User: Which surface of the target, an SMI1/KNR4 family protein from Bacteroidaceae, does this 63-residue minibinder cover?

Target: MRNLESNTETEVCDLEKRLGIAIPKVYKDFLMNVSNGFDIMNCTLALHGCRTSYNRSDLDSWYLLGTYEYDGSKLYLNTLDDKIYYCDRYDATPLKSWDSLSAMLTSDIERIFGLFDADGHCIDEDVPTTPVVI

Starting binder: SRRERRRRERRQLERLLRMLEQTEEILERLLKMMGGEDEAIKRILQRLKDFAERIREVLREQN

Predicted structure:
């Protein structure tokens, strides 16, 4: 149910005020028309909505998009270059990037498909389910 | 036990199906937002639909 809710324009404006940055139009459109947060495929990736999002602690321009359930690693939107960055939980080192939200979603959903066989069973329960395996 | 394994497997598949359905809705909305013109999203959406239907078949066979 939460994944089917969208944000109002007021909620997005409040988000921009709270963060002190302008959110790119594509992502504002996503928040208003697509989702106010949702979980992707067996809770592998949780995308954040207006209420749970924040700036990266050491970089105000890096906006939290999501968290991977396996190890707490993060996805950020860098609002200066409009790219999506996958970062380690502990040291926040960028380990992978995509040119857009659409590129990230299509790439990551396709990767997550590879974690399951055709009948929906996990191929290997012991491997990390994150975009980069360290 | 064998019965306990079946119950765990069924719960895992039901959880996966719920998440697939949510992801389908999200991608349908994203595709609409983009004017219906993204081939990668269309392809992934069709794969999600096919996968979800297969999971429904597996769950029906267990009943």
């Amino acid at each position: 149910m939460r994944n089917l809710e969208s944000n109002t324009e007021t909620e997005v404006c409040d988000l921009e005020k709270r963060l002190g940055i302008a959110i790119p139009k594509v992502y504002k459109d996503f928040l208003m028309n697509v989702s106010n947060g949702f979980d992707i495929m067996n809770c592998t990736l949780a995308l954040h909505g207006c209420r749970t999002s924040y700036n990266r602690s050491d970089l105000d321009s890096w906006y939290l998009l999501g968290t991977y359930e396996y190890d707490g690693s993060k996805l950020y939107l860098n609002t200066l270059d409009d790219k999506i960055y996958y970062c380690d939980r502990y040291d926040a080192t960028p380990l992978k990037s995509w040119d857009s939200l659409s590129a990230m979603l299509t790439s990551d959903i396709e990767r997550i498909f590879g974690l399951f066989d055709a009948d929906g069973h996990c191929i290997d329960e012991d491997v990390p389910t994150t975009p980069v395996v360290i | 036990s064998r019965r306990e394994r079946r119950r765990r497997e069924r719960r895992q598949l039901e959880r996966l199906l719920r998440m697939l359905e949510q992801t389908e809705e999200i991608l349908e909305r994203l595709l609409k937002m983009m004017g219906g013109e993204d081939e990668a999203i269309k392809r992934i959406l069709q794969r999600l639909k096919d996968f979800a239907e297969r999971i429904r078949e597996v769950l029906r066979e267990q009943n």

Advisor: Its two helices cover a largely hydrophobic patch of helix, strand and loop, bordered by acidic side chains. The complexes are models and every binding outcome is a prediction drawn from them, so nothing here is measured. Residues are the binder's unless marked as the target's. Each round modifies the incumbent, the best design so far.

User: L30 touches target F30, and V58 touches target D119. How does binding shift, if at all, with L30F and V58Y?

Advisor: It shifts downward in the prediction, so the start remains the incumbent. The phenylalanine also reaches target V34, L101, S102 and L105, while Y58 moves to target H121. These added contacts don't explain the decline.

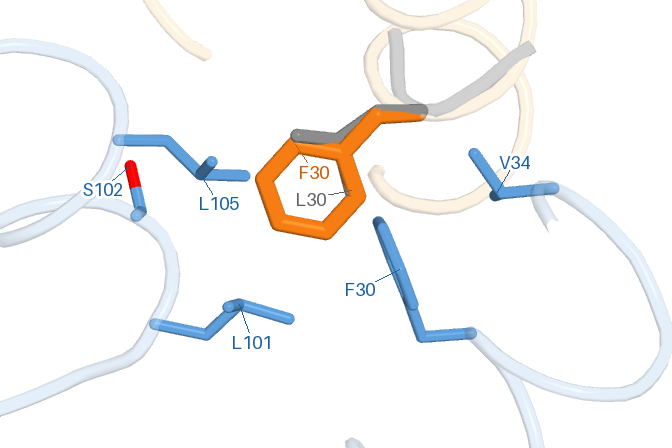
L30F, with the old side chain gray, the new one orange, and target F30, V34, L101, S102 and L105 blue. These views use one predicted model apiece and draw its polar contacts as dashes; the discussion ignores those that don't recur across predictions.

User: R47 forms a salt bridge with target E110, and both R47 and L48 contact target F113. Is binding lost with R47H and L48A?

Advisor: No, predicted binding is gained, and this becomes the incumbent. H47 hydrogen-bonds to target E110, and both new residues still meet target F113, now joined by L20. D38 loses its hydrogen bond to target S102. Smaller side chains may let the helices settle better, though neither substitution is isolated.

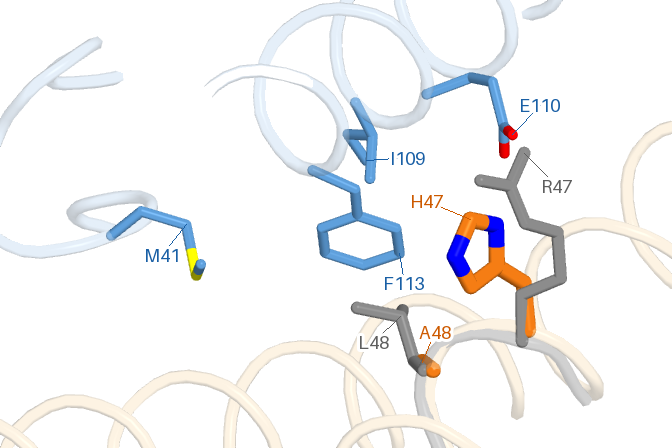
R47H and L48A beside target M41, I109, E110 and F113.

User: M33 lies against target D29, F30 and V34, and A48 against target F113. Do M33Y and A48W represent an improvement?

Advisor: No, a large predicted regression. Y33 hydrogen-bonds to target D29 and W48 adds target M41 and I109, but L13, L20 and I26 lose contacts. The extra bulk may prop the interface apart.

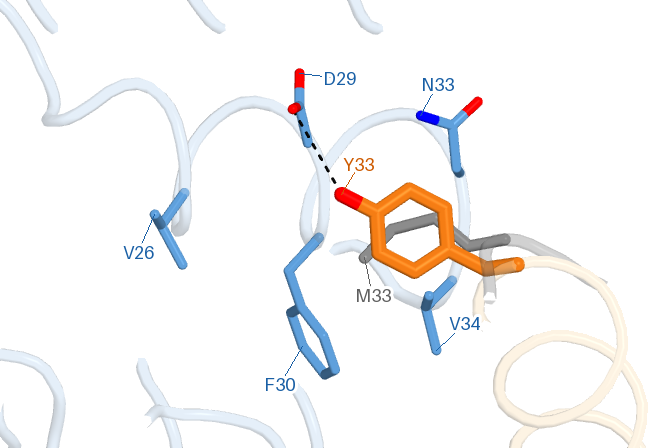
M33Y beside target D29, F30, N33 and V34.

User: I41 meets target T106, and R54 forms a salt bridge with target D119. Do I41H and R54G leave affinity intact?

Advisor: No, predicted affinity drops sharply, and the binder cannot be placed reliably. Glycine cannot make the salt bridge and may loosen the helix, though the more polar histidine could also contribute.

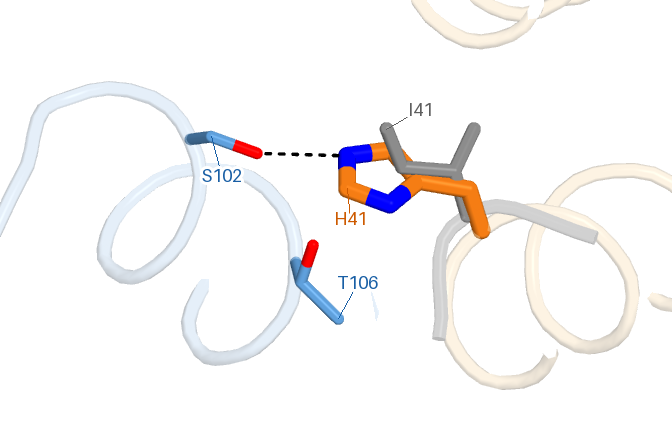
I41H beside target S102 and T106.

User: L30 contacts target F30 and V34, while I55 grazes target A118, D119 and G120. Do L30A and I55L tend to improve or spoil binding?

Advisor: They tend to spoil it in the model. L55 rests on target D119 and D38 regains its bond to target S102, but A30 only brushes target V34. Lost hydrophobic packing probably outweighs the gains.

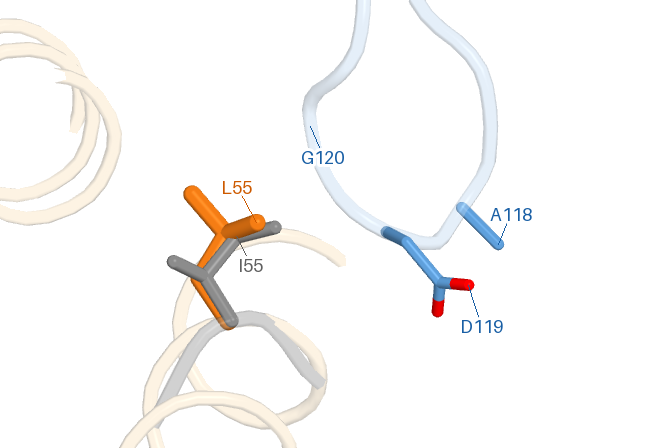
I55L beside target A118, D119 and G120.

User: M19 touches target M41 and N42, and F51 touches target F113, F116 and G120. Indicate whether M19T with F51V raises, lowers or preserves binding.

Advisor: It lowers predicted binding greatly, leaving no dependable bound arrangement. Both replacements are shorter and beta-branched, which may cost reach and helix stability.

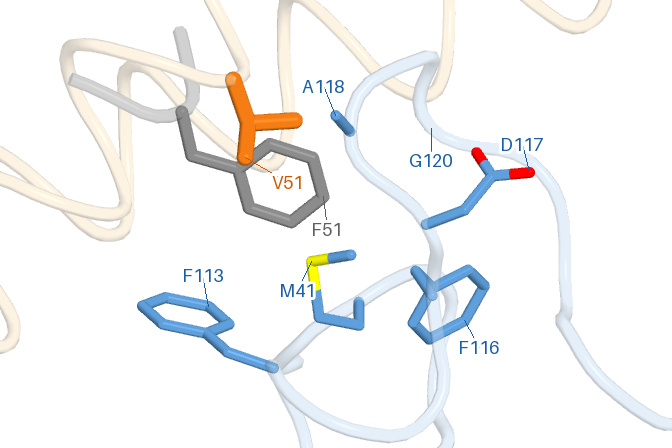
F51V beside target F113, F116 and G120.

User: How does binding shift with L30P and F51L, given that L30 meets target F30 and V34, and F51 meets target F113, F116 and G120?

Advisor: The computed shift is steeply downward, and the binder's position is uncertain. Proline probably disrupts the first helix, so the leucine's own effect is unknown.

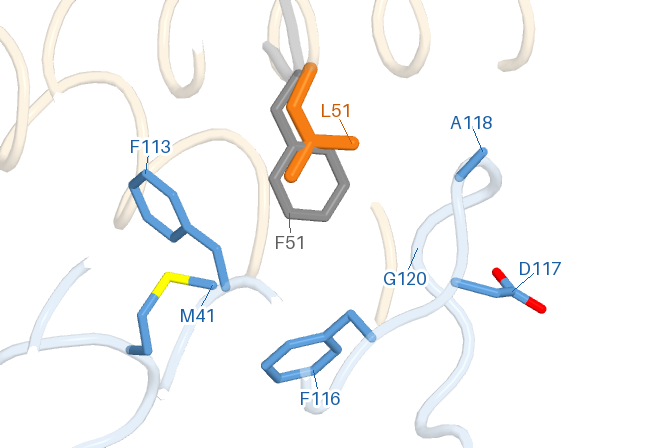
F51L, laid onto the earlier design's pose, beside target F113, F116 and G120.

User: E9 skims target H121, and V58 leans on target D119. Is binding lost with E9I and V58A?

Advisor: Yes, predicted binding declines. Neither new residue keeps a steady contact, suggesting that the rim of the interface contributes too.

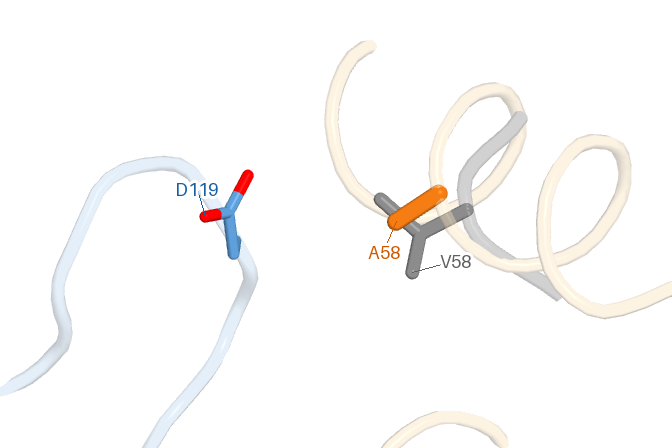
V58A beside target D119.

User: L20 contacts target M41 and F113, and I26 contacts target V34, S35 and F38. Is L20I with I26F an improvement?

Advisor: Yes, a predicted improvement, and the new incumbent. I20 keeps only target M41, while F26 retains the old contacts and adds target F30, L47, L105 and I109. The ring plausibly fills a hydrophobic pocket, but the gain belongs to the pair.

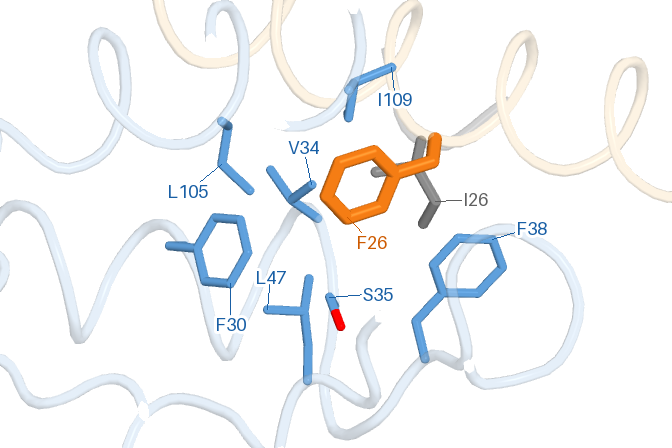
I26F among target F30, V34, F38, L47, L105 and I109.

User: L16 touches target F116 and G120, while H47 hydrogen-bonds to target E110 and touches target F113. Do L16Y and H47N leave affinity intact?

Advisor: No, modelled affinity falls a long way. Y16 keeps the same partners, but N47 makes only glancing contact with target E110. Losing histidine's bond and ring packing may be responsible, though tyrosine could also fit poorly.

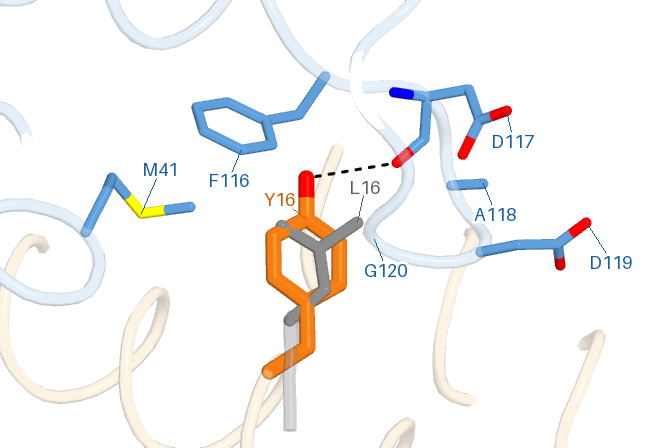
L16Y beside target M41, F116 and G120.

User: F26 sits in the pocket around target F30, F38 and L105, and R54 binds target D119 and the backbone of target A118. Do F26V and R54F improve or spoil binding?

Advisor: They are expected to spoil it badly, and no trustworthy complex emerges. Valine may underfill the pocket, while phenylalanine cannot replace arginine's polar bonds.

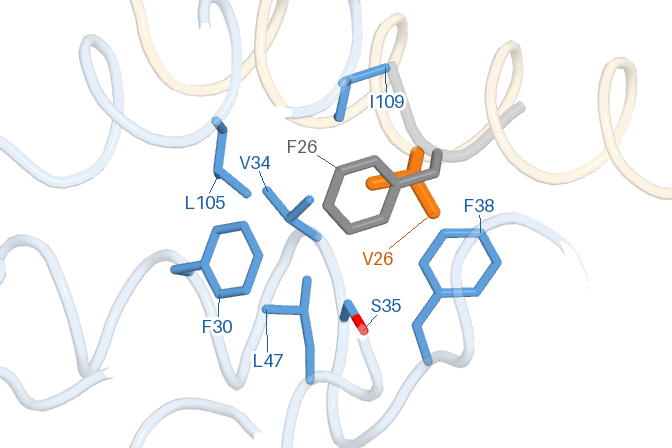
F26V among target F30, V34, F38 and L105.

User: Q22 meets target F38, and M33 meets target D29, F30 and V34. Do Q22I and M33W raise, lower or preserve binding?

Advisor: They lower it in the prediction. I22 keeps target F38, and W33 adds target V26, L101 and S102, plus a hydrogen bond to target D29. However, the binder shifts, and L16 and M19 lose contacts. Bulk at one end of the helix may lift the other.

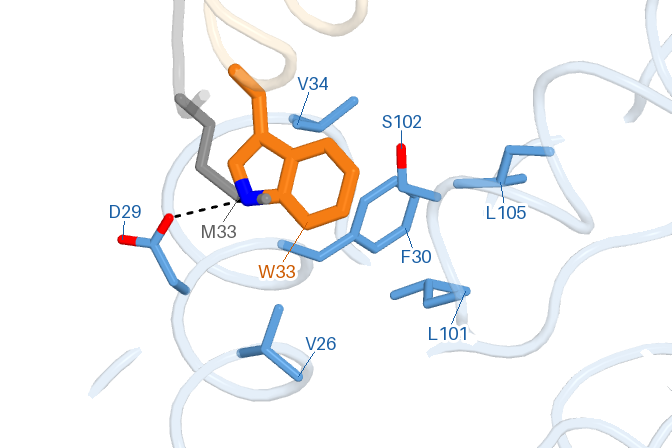
M33W beside target V26, D29, F30, L101 and S102.

User: R29 touches target V34 and hydrogen-bonds to its backbone, and A40 touches target T106. How does binding shift with R29N and A40V?

Advisor: Far downward, as modelled. N29 still touches target V34 but lacks the bond, and V40 adds target E110. The binder moves, again costing L16 and M19 contacts, perhaps because asparagine is too short to anchor it or valine crowds it.

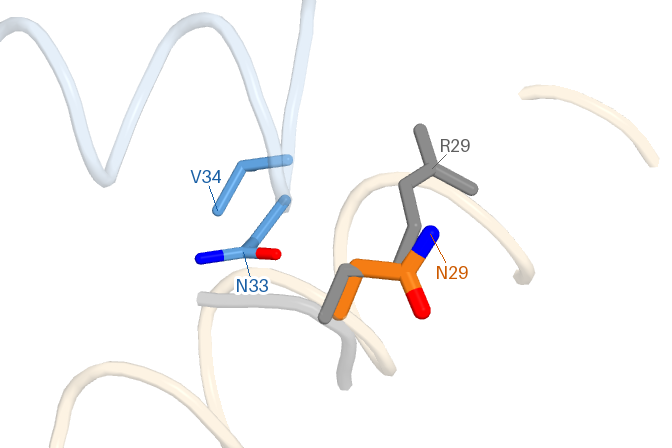
R29N beside target N33 and V34.

User: I41 contacts target T106, and I44 contacts target T106, I109, E110 and F113. Is binding lost with I41V and I44L?

Advisor: No, predicted binding is roughly preserved, and the incumbent stays. Both positions keep their partners, suggesting that similar aliphatic side chains serve about equally well.

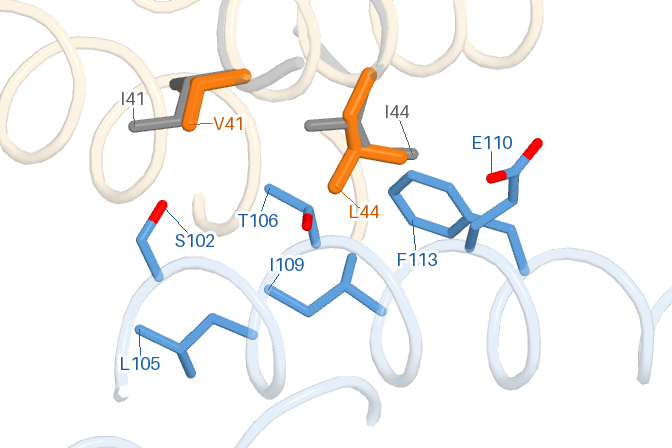
I41V and I44L beside target T106, I109, E110 and F113.

User: T23 lies against target I109 and F113, and L27 against target I109. Do T23W and L27K represent an improvement?

Advisor: No, a severe computed regression, with the binding geometry unresolved. Tryptophan may be too large for this central position, and lysine would bring charge onto a hydrophobic surface.

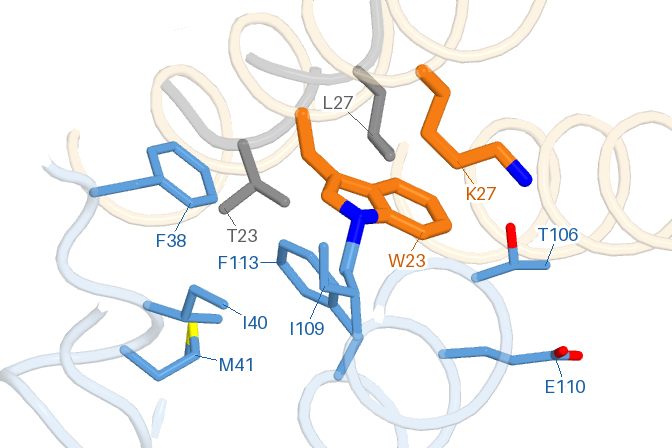
T23W and L27K beside target F38, M41, I109 and F113.

User: With Q22 against target F38 and M33 against target D29, F30 and V34, do Q22R and M33R leave affinity intact?

Advisor: No, expected affinity drops. R22 keeps target F38, but R33 touches only target N33 and V34, forming no salt bridge with target D29. Methionine's nonpolar contact with target F30 may suit this spot better.

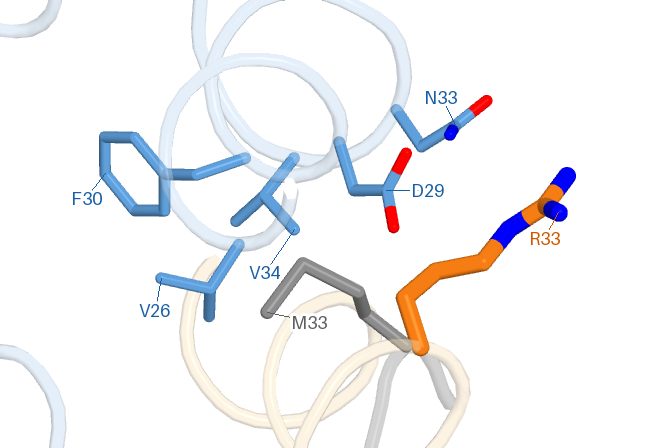
M33R beside target D29, F30, N33 and V34.

User: F26 occupies the pocket around target F30, F38 and L105, and A40 meets target T106. Do F26L and A40E tend to improve or spoil binding?

Advisor: They seem to do neither in the prediction, so the incumbent stays. L26 reaches only target V34 and F38, and E40 grazes target T106. The reduced contacts don't explain the tie, which cautions against calling the ring essential.

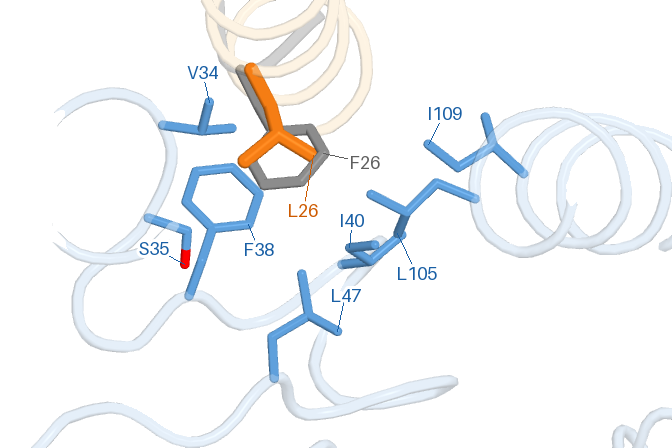
F26L beside target V34, F38, L47 and L105.

User: T23 touches target I109 and F113, and R54 bonds to target A118 and D119. Do T23Y and R54Q raise, lower or preserve binding?

Advisor: They lower modelled binding greatly, and no placement is convincing. Tyrosine may crowd the interface, and neutral glutamine cannot form the salt bridge.

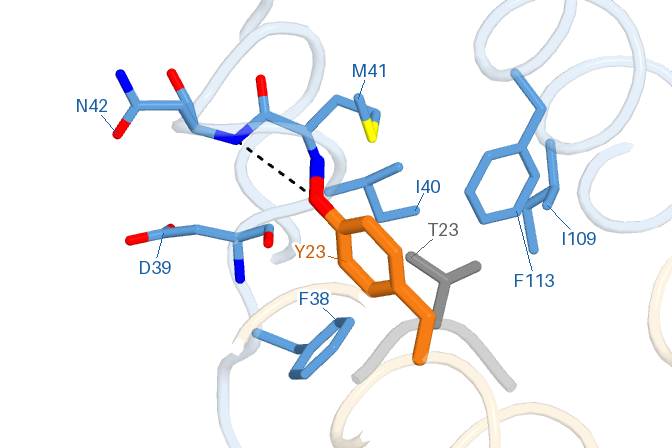
T23Y beside target F38, M41, I109 and F113.

User: Which design ranks best overall?

Advisor: The one carrying L20I, I26F, R47H and L48A. It is predicted to bind far better than the start, with a confidently modelled interface.

Best binder: SRRERRRRERRQLERLLRMIEQTEEFLERLLKMMGGEDEAIKRILQHAKDFAERIREVLREQN

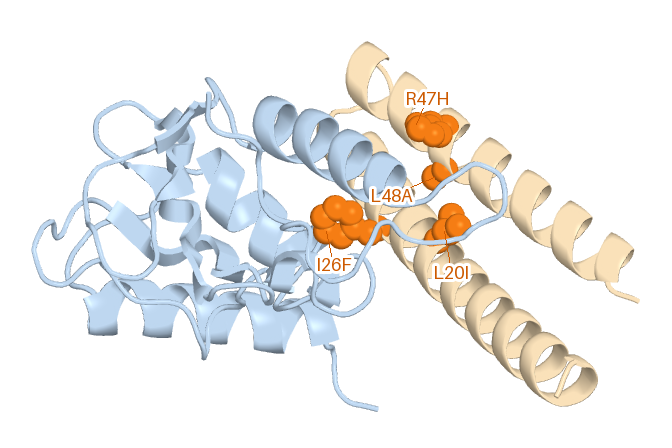
The whole final complex, with the target pale blue, the binder pale orange, and side chains that differ from the start as orange spheres.

User: What does this target want from a binder?

Advisor: The predictions favor a closely fitted hydrophobic face with polar anchors, although paired substitutions make each position's role an inference. On the first helix, they favor F26 in the pocket around target F38 and L105, with leucine apparently tolerated. L16, M19, I20, L27, L30 and M33 extend the nonpolar face around a compact T23. On the second, they favor aliphatic residues at 41 and 44, a small A48, and aromatic F51 against target F113 and F116. The favored anchors are R29 to the backbone of target V34, H47 to target E110, and R54 to target D119.

They disfavor variants with large rings at 23, 30, 33 or 48, positive charge at 27 or 33, smaller side chains at 30 or 51, proline or glycine within the helices, or either arginine anchor replaced. Extra contacts at one position are no guarantee of better predicted binding, especially when the rest of the binder moves.